The target is a CHC2 zinc finger domain-containing protein from Pseudonocardiaceae, possibly a single domain of it.

Target sequence: MAPPPPGSPESRDIVDLVGRYTSLVPAGPGAWRGTCPVCGSSAFRVRLFYGTFHCFGCGVAGDGDAFLAAVGLCS

Starting antibody Fv, with heavy (HC) and light (LC) chains each numbered sequentially: VH: DVQLVESGGGLVQPGGSRKLSCAASGFTFSNYDMHWVRQAPEMGLEWVAYISSLGQVTYYGDTVKGRFTISRDNPKNTLFLQMTSLRSEDTAMYYCARDGNMVDPHEHGMDYWGQGTSVTVSS VL: NIMLTQSPSSLAVSAGERVTMSCKSTQSLLYEKYKINFLAWYQQKPGQSPKLLIYWASTRDSGVPDRFTGSGSGTDFTLTINSVQPEDLAVYYCHQDLYPPTFGGGTKLEIK

Here is the predicted structure of the unmutated complex.
């Protein structure tokens, strides 16, 4: 069985997750860009299938769990 | 100036193991996701594996899952592919490829590839 | 994984002719949130590494000549070369990465 399509109700895609915290625009095949919700850098990118993010301003990176940890369970 | 150089190929018996290396230069290696892609003689391209820029996320093609492990050593600018339980259908030229989608908005796709290293699985 | 089926497997044409080749996916490559198809076309000339031509089904990468046109949506995609040049001798691969990445089997273009 193939995995659920990205963006379907059954998928937990990282673009949808990160999009709750910052506006994302498409930046190329499978990639989005936005403003880093941690440091405010515009050098922030997200990959759809691979489920990863990377901020080249502050260096935070990883999967969706790493993203949630970075943005604010410390409030 | 971007350069990717694969090494570690050669002749291997079925069931054997081999570790491939890819030396990167001319760019900030730790900013880029990386891939291994293979091409059997007179055949098409087959995506093998992906690793994120800091190594936290990996994915594998169905034909190699469970047998191959992608890894990277960012301080040494080196990408690896550990292959085990090799089969005759793994015979191919193995390329490392840089994923250009994340870093520069003018970079797209797998934009730089090495020249490849040949792996032959034969008794 | 998602299979991409390319046709024809090979063809030969004279310079100046129009060429059309097909890529069909076992699942839709359309990401509905942004209306983007995650289908790319790569060109591999003899003795060279692949080079990206088209991404998002129809967007030409920088420096790619106007004669290369990508079209299609969902499961059916087409690459067209309007007036083939001798340097277009290559194998052309479609590629998707909405799902675990896969390449099509390739279409080999020869110039008579």
């Amino acid at each position: 069985m193939a995995p659920p399509p990205p963006g379907s109700p059954e998928s937990r895609d990282i673009v949808d997750l990160v999009g709750r915290y910052t506006s994302l625009v498409p930046a190329g095949p499978g990639a989005w860009r936005g403003t880093c919700p941690v440091c405010g850098s515009s050098a922030f990118r997200v990959r759809l299938f691979y489920g990863t993010f990377h901020c080249f301003g502050c260096g935070v990176a990883g999967d969706g769990d790493a993203f949630l940890a970075a943005v604010g369970l410390c409030s | 100036d971007v350069q990717l150089v694969e090494s570690g190929g050669g002749l291997v018996q079925p069931g054997g193991s081999r570790k491939l290396s890819c030396a990167a230069s001319g760019f900030t290696f730790s900013n880029y996701d990386m891939h291994w892609v293979r091409q059997a003689p007179e055949m098409g391209l087959e995506w093998v594996a992906y690793i994120s820029s800091l190594g936290q996320v990996t994915y594998y093609g169905d034909t190699v899952k469970g047998r191959f492990t992608i890894s990277r050593d960012n301080p040494k600018n080196t990408l690896f592919l550990q292959m085990t339980s090799l089969r005759s259908e793994d015979t191919a030229m193995y390329y490392c490829a840089r994923d250009g989608n994340m870093v520069d908005p003018h970079e797209h796709g797998m934009d730089y590839w090495g020249q490849g290293t040949s792996v032959t699985v034969s008794s | 994984n998602i299979m991409l089926t390319q046709s024809p497997s090979s063809l030969a044409v004279s310079a100046g002719e129009r060429v059309t080749m097909s890529c069909k996916s076992t699942q839709s490559l359309l990401y509905e949130k942004y209306k983007i198809n995650f289908l790319a076309w790569y060109q591999q000339k003899p003795g060279q590494s692949p080079k990206l031509l088209i991404y998002w089904a129809s967007t030409r990468d920088s420096g790619v000549p106007d004669r290369f046109t990508g079209s299609g949506s969902g499961t059916d995609f087409t690459l067209t070369i309007n007036s083939v040049q001798p340097e277009d001798l290559a194998v052309y691969y479609c590629h998707q990465d909405l799902y675990p990445p896969t390449f099509g089997g390739g279409t080999k273009l020869e110039i008579k």

All structures and binding outcomes here are computational predictions, and none has been measured.

The first step replaces HC Tyr50 with Gly and LC Tyr55 with Leu. HC Tyr50 lies against the target's own Tyr50 and hydrogen bonds to its Thr52, while LC Tyr55, a framework residue, rests on target Pro29. Predicted affinity falls sharply, so the starting design remains the parent sequence. The complex can no longer be modelled with confidence. Removing two aromatic rings probably costs too much packing, though their effects cannot be separated.

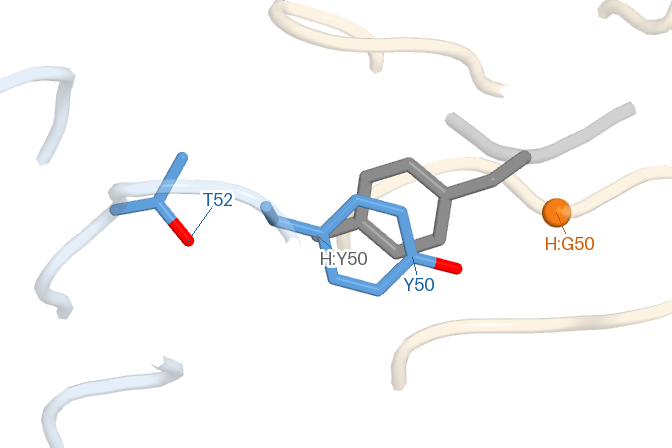
HC Tyr50 to Gly near target Tyr50 and Thr52, with the old side chain in gray, the new in orange and target residues in blue. Throughout, dashed lines are the polar contacts of just the one model drawn; only those that persist from model to model count as bonds in the text.

The next step changes LC Asp97 to Trp in CDR-L3, where the aspartate forms a salt bridge with target Arg47. The design ranks far worse and is dropped. No reliable binding arrangement emerges. A bulky, neutral indole cannot pair with the arginine's charge, and it may also crowd the site.

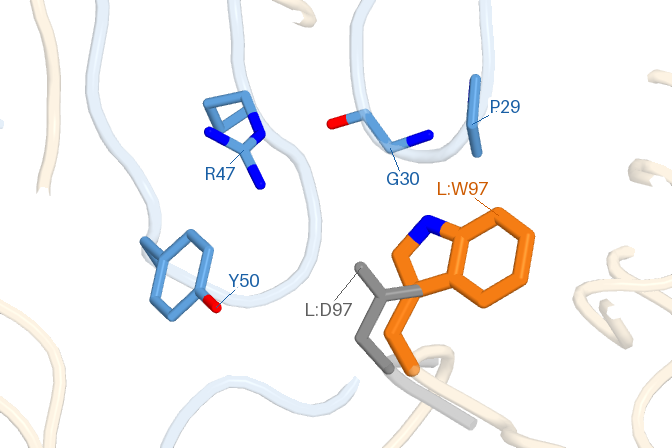
LC Asp97 to Trp, with target Pro29, Gly30, Arg47 and Tyr50.

Two replacements follow, HC Asn31 to Met and HC Met102 to Gly. Asn31, in CDR-H1, touches target Phe56. Met102, in CDR-H3, lies along target Arg45 and Arg47 and hydrogen bonds to Arg45 through its backbone. Predicted affinity rises greatly, and this design becomes the parent sequence. Met31 keeps the Phe56 contact and adds a backbone bond to Arg45, which also gains a salt bridge from HC Asp33 and a hydrogen bond from HC Ser53. The backbones of HC Gly102 and Val103 now bond to target Arg33 instead of Arg45. Removing the side chain at 102 may free Arg45 for better partners, but neither replacement is tested alone.

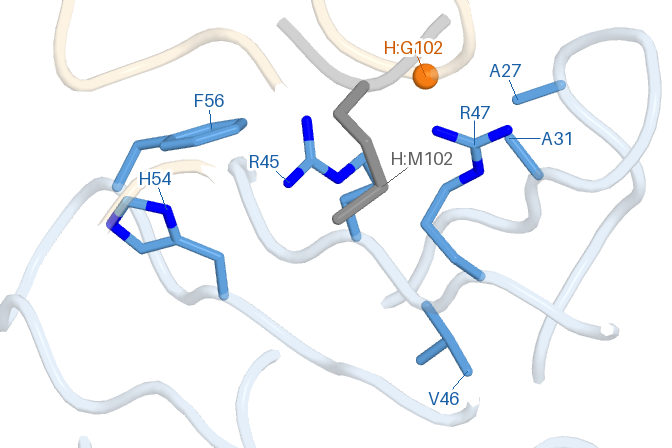
HC Met102 to Gly, with nearby target residues including Arg45, Arg47 and Phe56.

In CDR-L3, LC Pro100 to Tyr alters a residue that sits against target Phe49. The variant ranks better and is adopted as the parent sequence. Tyr100 keeps that contact, and LC Tyr99 takes over from LC Pro101 as a further partner for Phe49. Aromatic rings plausibly cover this phenylalanine more fully than the small proline rings do.

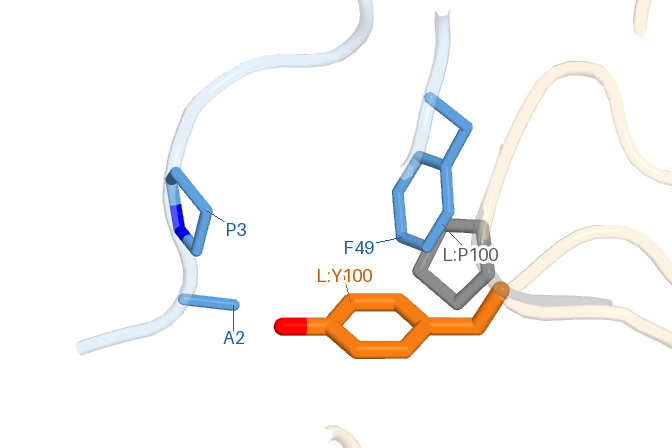
LC Pro100 to Tyr, with target Ala2, Pro3 and Phe49.

HC Gly102 to Ala adds a methyl group to a residue whose backbone bonds to target Arg33. Predicted affinity falls, and glycine stays. The alanine preserves the bond and even adds packing against target Arg33 and Arg45. Those contacts do not explain the loss, but the loop may need glycine's backbone freedom or the room it leaves for the arginines.

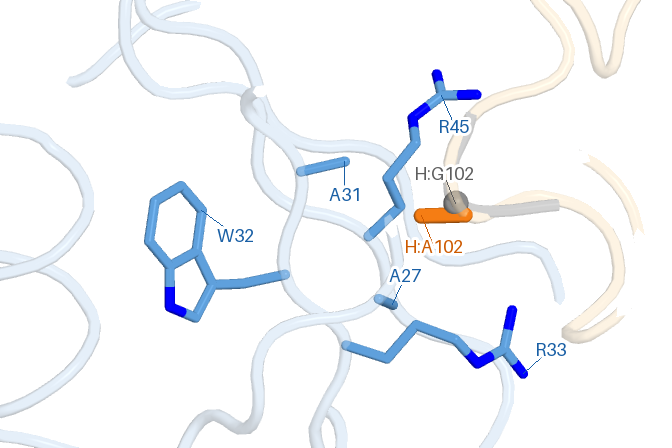
HC Gly102 to Ala, with target Ala27, Ala31, Trp32, Arg33 and Arg45.

HC Gln56 to Val is paired with HC Asn101 to Glu. Gln56, in CDR-H2, hydrogen bonds to the backbone of target Ala61 and Gly62, and Asn101, in CDR-H3, does the same with target Pro29. The pair ranks far worse and is set aside. Val56 has no lasting contact. Glu101 touches target Gly28, Pro29, Ala31 and Arg47 and makes a backbone bond to target Arg45, but HC Met31 and Ser53 lose their bonds to that arginine. Valine's inability to replace the amide's hydrogen bonds could be responsible, as could the disturbance around Arg45.

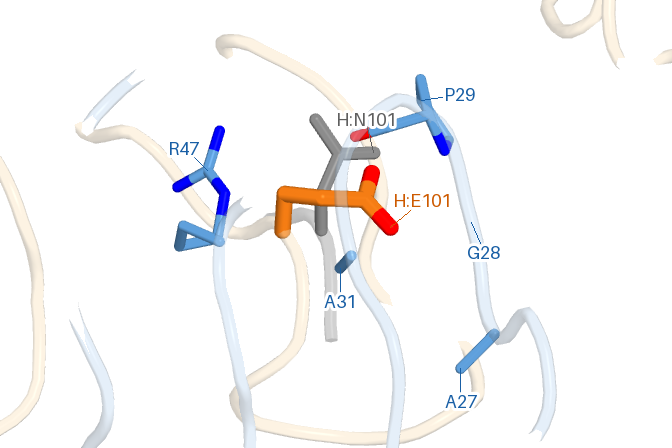
HC Asn101 to Glu, with target Ala27, Gly28, Pro29, Ala31 and Arg47.

Next come HC Met31 to Glu and LC Leu98 to Val. Met31 contacts target Phe56 and Arg45, whereas Leu98 only grazes target Pro6, Leu48 and Phe49. There is a steep fall in predicted affinity, and neither is kept. Glu31 retains both contacts, and Val98 reaches Phe49, as does LC Phe38, but LC Tyr99 and Tyr100 come away from it. The cost may lie in losing that tyrosine packing or in putting a charge against Phe56.

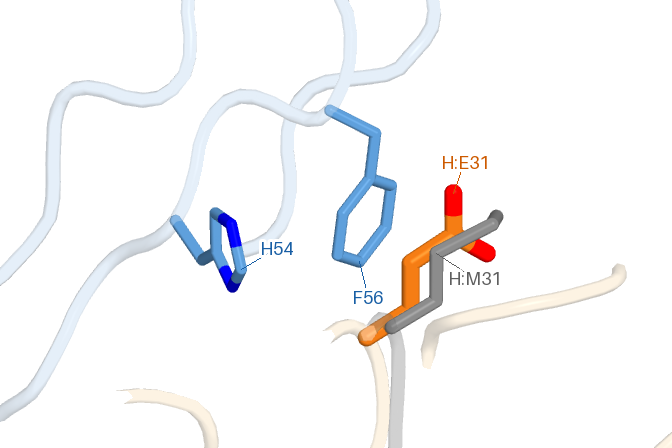
HC Met31 to Glu, with target His54 and Phe56.

Another step combines HC Tyr59 to Phe with HC His108 to Tyr. Tyr59, in CDR-H2, meets target Phe49 and Tyr50, and His108, in CDR-H3, leans on target Pro29. The result ranks far below the parent sequence, which stands. Phe59 keeps both neighbours and Tyr108 spreads across target Ala27 to Pro29, yet the backbone bonds from HC Met31 to target Arg45 and HC Val103 to target Arg33 disappear. The larger ring may displace CDR-H3, although the missing hydroxyl at 59 could also matter.

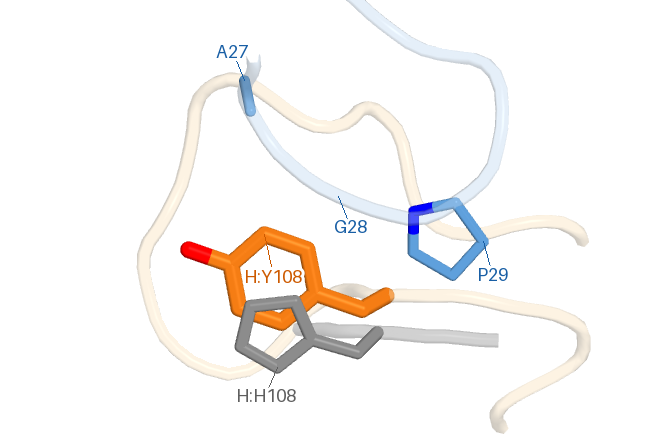
HC His108 to Tyr, with target Ala27, Gly28 and Pro29.

HC Ser30 to Tyr changes a CDR-H1 residue that just brushes target His54. Predicted affinity is essentially unchanged, and serine is retained. The tyrosine makes no more contact than the serine, suggesting that this position lies outside the working interface.

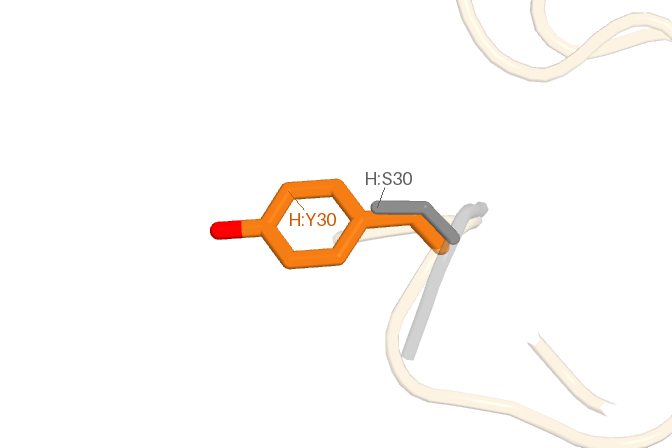
HC Ser30 to Tyr, with no target residue close enough to be drawn.

HC Ser53 to Ala comes with LC Tyr31 to Ile. Ser53, in CDR-H2, hydrogen bonds to target Arg45 and His54. Tyr31, in CDR-L1, bonds to target Asp13 and lies against target Trp32 and Leu48. The design ranks much worse and is discarded. Ala53 only skims its former partners and Ile31 loses steady contact, though LC Tyr34 picks up the bond to Asp13. Both replacements remove a bonding hydroxyl, and one also removes a well-placed ring, so either could account for the drop.

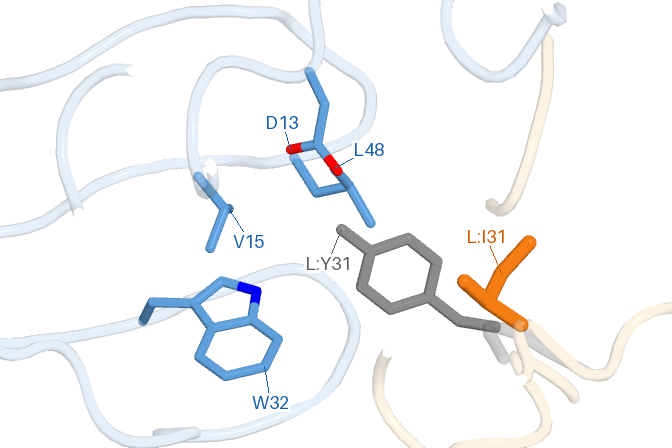
LC Tyr31 to Ile, with target Asp13, Val15, Trp32 and Leu48.

HC Gly102 to Tyr returns to the position whose backbone bonds to target Arg33. Predicted affinity falls heavily, leaving glycine in place. The tyrosine reaches target Phe56, but both it and HC Val103 are left without a bond to Arg33. Together with the smaller loss for alanine, this suggests that the loop sits best with no side chain here.

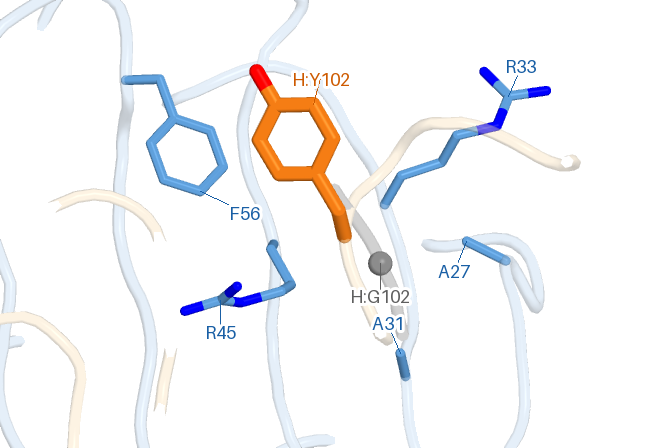
HC Gly102 to Tyr, with target Ala27, Ala31, Arg33, Arg45 and Phe56.

Within CDR-H3, HC Asp99 to Glu is combined with HC Gly109 to Ile. Asp99 forms a salt bridge with target Arg47, and Gly109 has only a marginal contact with target Pro29. This variant ranks far worse and is not carried forward. Glu99 touches Arg47 without the salt bridge, Ile109 presses on Pro29, and HC Asn101 leaves Pro29 for target Phe56. The added bulk at one or both positions seems to rearrange the loop.

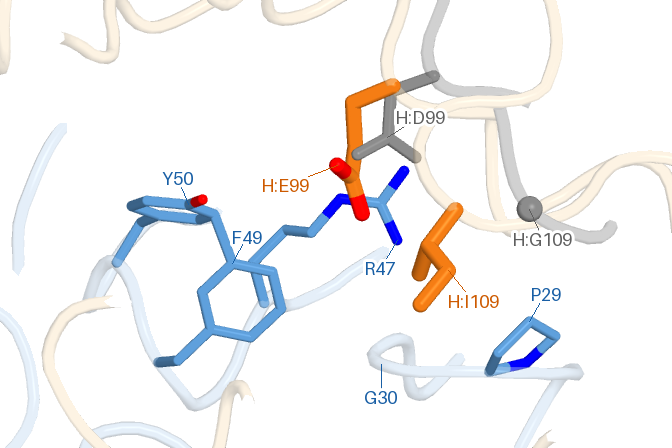
HC Asp99 to Glu and HC Gly109 to Ile, with target Pro29, Gly30, Arg47, Phe49 and Tyr50.

The following step makes HC His35 to Gly and LC Tyr34 to Met. His35, in CDR-H1, lightly touches target Tyr50, while Tyr34, in CDR-L1, covers target Val15, Pro26 and Trp32. A large fall in predicted affinity leaves the parent sequence as it is. Gly35 has no stable contact and Met34 keeps only Trp32. A thin, flexible chain probably covers this hydrophobic patch less well than a ring, and glycine may leave a cavity in the antibody.

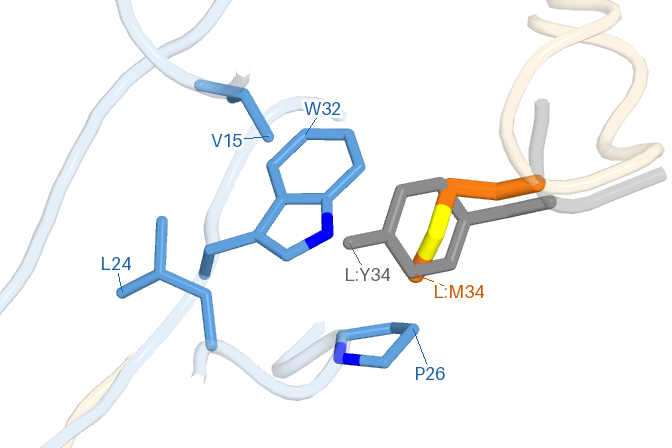
LC Tyr34 to Met, with target Val15, Leu24, Pro26 and Trp32.

LC Tyr55 to Trp enlarges the framework ring that rests on target Pro29. The ranking hardly moves, so tyrosine remains. Tryptophan keeps Pro29 and extends to target Gly28, while LC Tyr99 loses target Phe49. Either aromatic appears adequate against the proline.

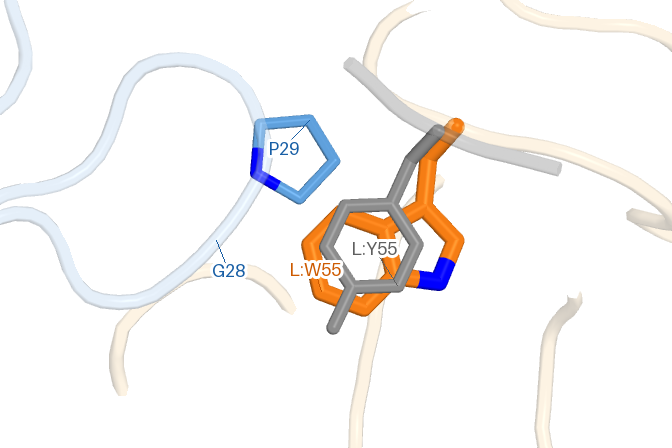
LC Tyr55 to Trp, with target Gly28 and Pro29.

In CDR-L1, LC Phe38 to Glu replaces a ring lying against target Gly30 and Leu48. Predicted affinity rises, giving a new parent sequence. Glu38 touches target Pro29 and hydrogen bonds to the backbone of Gly30. Elsewhere, HC Tyr59 gains a bond to the backbone of target Tyr50, and LC Pro101 regains target Phe49. The likely benefit is that a carboxylate can satisfy an exposed backbone NH in the target loop, which phenylalanine cannot.

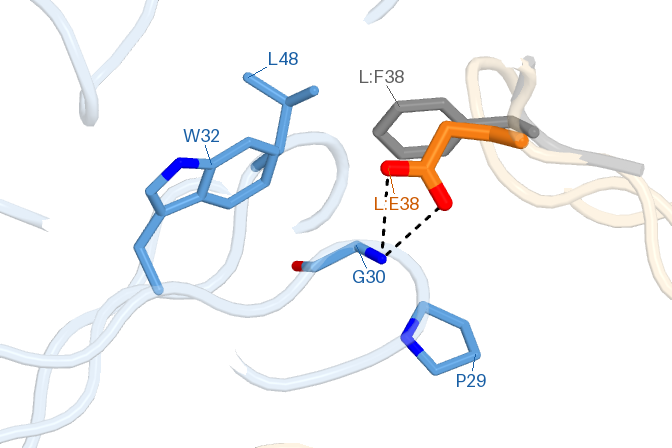
LC Phe38 to Glu, with target Pro29, Gly30, Trp32 and Leu48.

HC Tyr50 to Arg and HC Val57 to Phe both alter CDR-H2, where the old residues contact target Tyr50 and Thr52, respectively. The design ranks far worse, and both are rejected. Arg50 hydrogen bonds to the target tyrosine but brings positive charge close to target Arg47. Phe57 extends to target Gly62 and Asp63, while HC Leu54 and Gln56 lose target Ala61. Charge repulsion and crowding are both plausible causes.

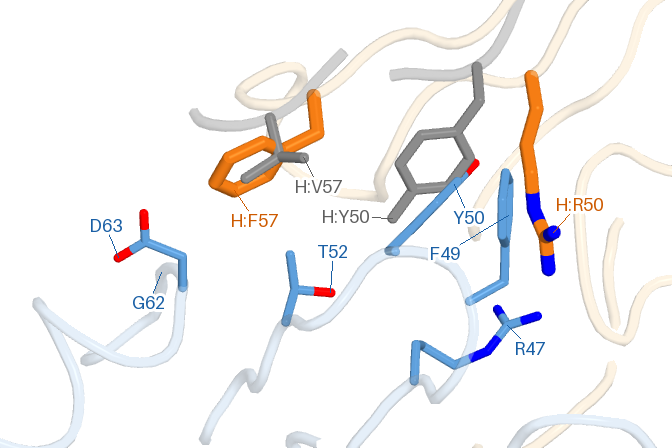
HC Val57 to Phe and HC Tyr50 to Arg, with target residues including Arg47, Tyr50, Thr52 and Asp63.

HC Asn101 to Asp puts a charge on the residue that touches target Pro29 and bonds to its backbone. Predicted affinity holds about level, and asparagine stays. Asp101 still touches Pro29 but trades the hydrogen bond for a salt bridge with target Arg47. The exchange may be an even one, perhaps because that arginine already has several acidic partners.

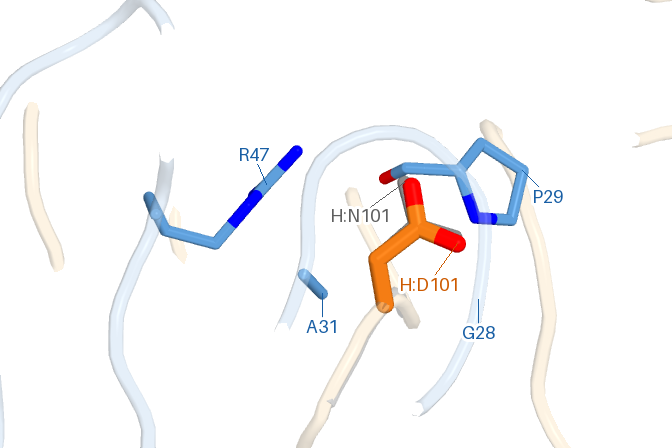
HC Asn101 to Asp, with target Gly28, Pro29, Ala31 and Arg47.

HC Asp99 to Asn removes the charge from one of the salt bridges to target Arg47. The variant ranks about the same, and the parent sequence is kept. Asn99 still touches Arg47, and the backbones of HC Gly100 and Asn101 gain bonds to target Arg47 and Arg45, respectively, although HC Ser53 loses its bond to Arg45. This salt bridge therefore looks dispensable, and its loss alone is unlikely to explain the earlier result with Glu99 and Ile109.

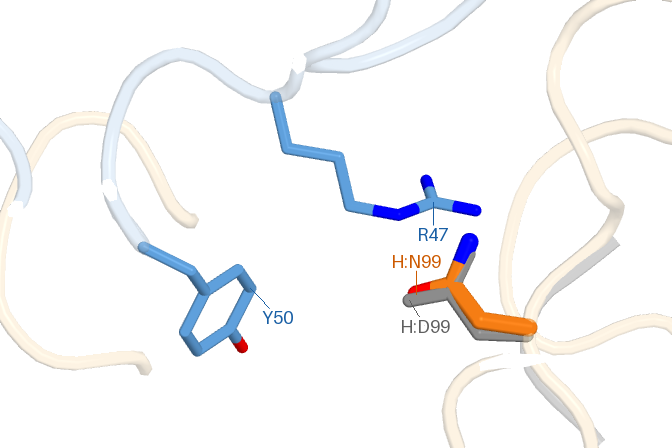
HC Asp99 to Asn, with target Arg47 and Tyr50.

The best design carries HC Asn31 to Met, HC Met102 to Gly, LC Pro100 to Tyr and LC Phe38 to Glu. It ranks far better than the start, and its interface is modelled with confidence.

Final sequence: VH: DVQLVESGGGLVQPGGSRKLSCAASGFTFSMYDMHWVRQAPEMGLEWVAYISSLGQVTYYGDTVKGRFTISRDNPKNTLFLQMTSLRSEDTAMYYCARDGNGVDPHEHGMDYWGQGTSVTVSS VL: NIMLTQSPSSLAVSAGERVTMSCKSTQSLLYEKYKINELAWYQQKPGQSPKLLIYWASTRDSGVPDRFTGSGSGTDFTLTINSVQPEDLAVYYCHQDLYYPTFGGGTKLEIK

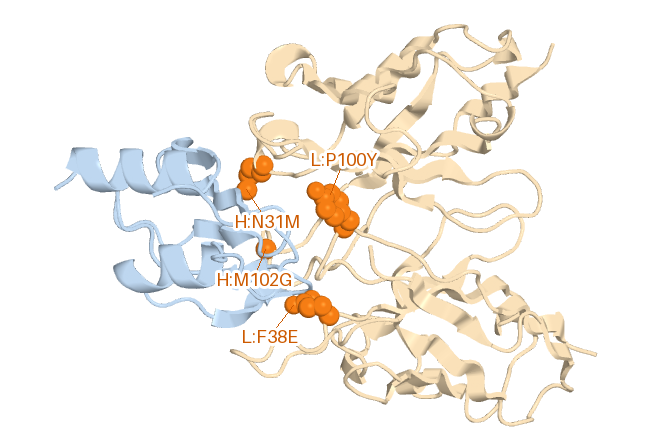
The whole final complex, with the target in pale blue, the binder in pale orange and side chains that differ from the start as orange spheres.

The predictions favor acidic and hydrogen-bonding partners for the target's arginines. HC Asp33 pairs with Arg45 and Arg47, LC Asp97 with Arg47, and HC Ser53 bonds to Arg45 and His54. Glycine is preferred at HC 102, where the CDR-H3 backbone meets Arg33. More negative charge is not always useful, since Asn and Asp rank alike at HC 99 and 101.

The target's hydrophobic patches appear to want rings or nonpolar chains: LC Tyr100 on Phe49, HC Tyr50 and Tyr59 around target Tyr50, LC Tyr31 and Tyr34 around Trp32, Tyr or Trp at LC 55 on Pro29, and HC Met31 on Phe56. Its exposed backbone suits polar side chains, with LC Glu38 at Gly30 and HC Gln56 at Ala61. Of these, only Tyr100 and Glu38 show gains as single replacements.

The predictions disfavor added bulk at HC 102 and Trp in place of LC Asp97. With less certainty, because the replacements come in pairs, they also argue against positive charge near Arg47, larger residues at HC 108 and 109, and removing the interface tyrosines.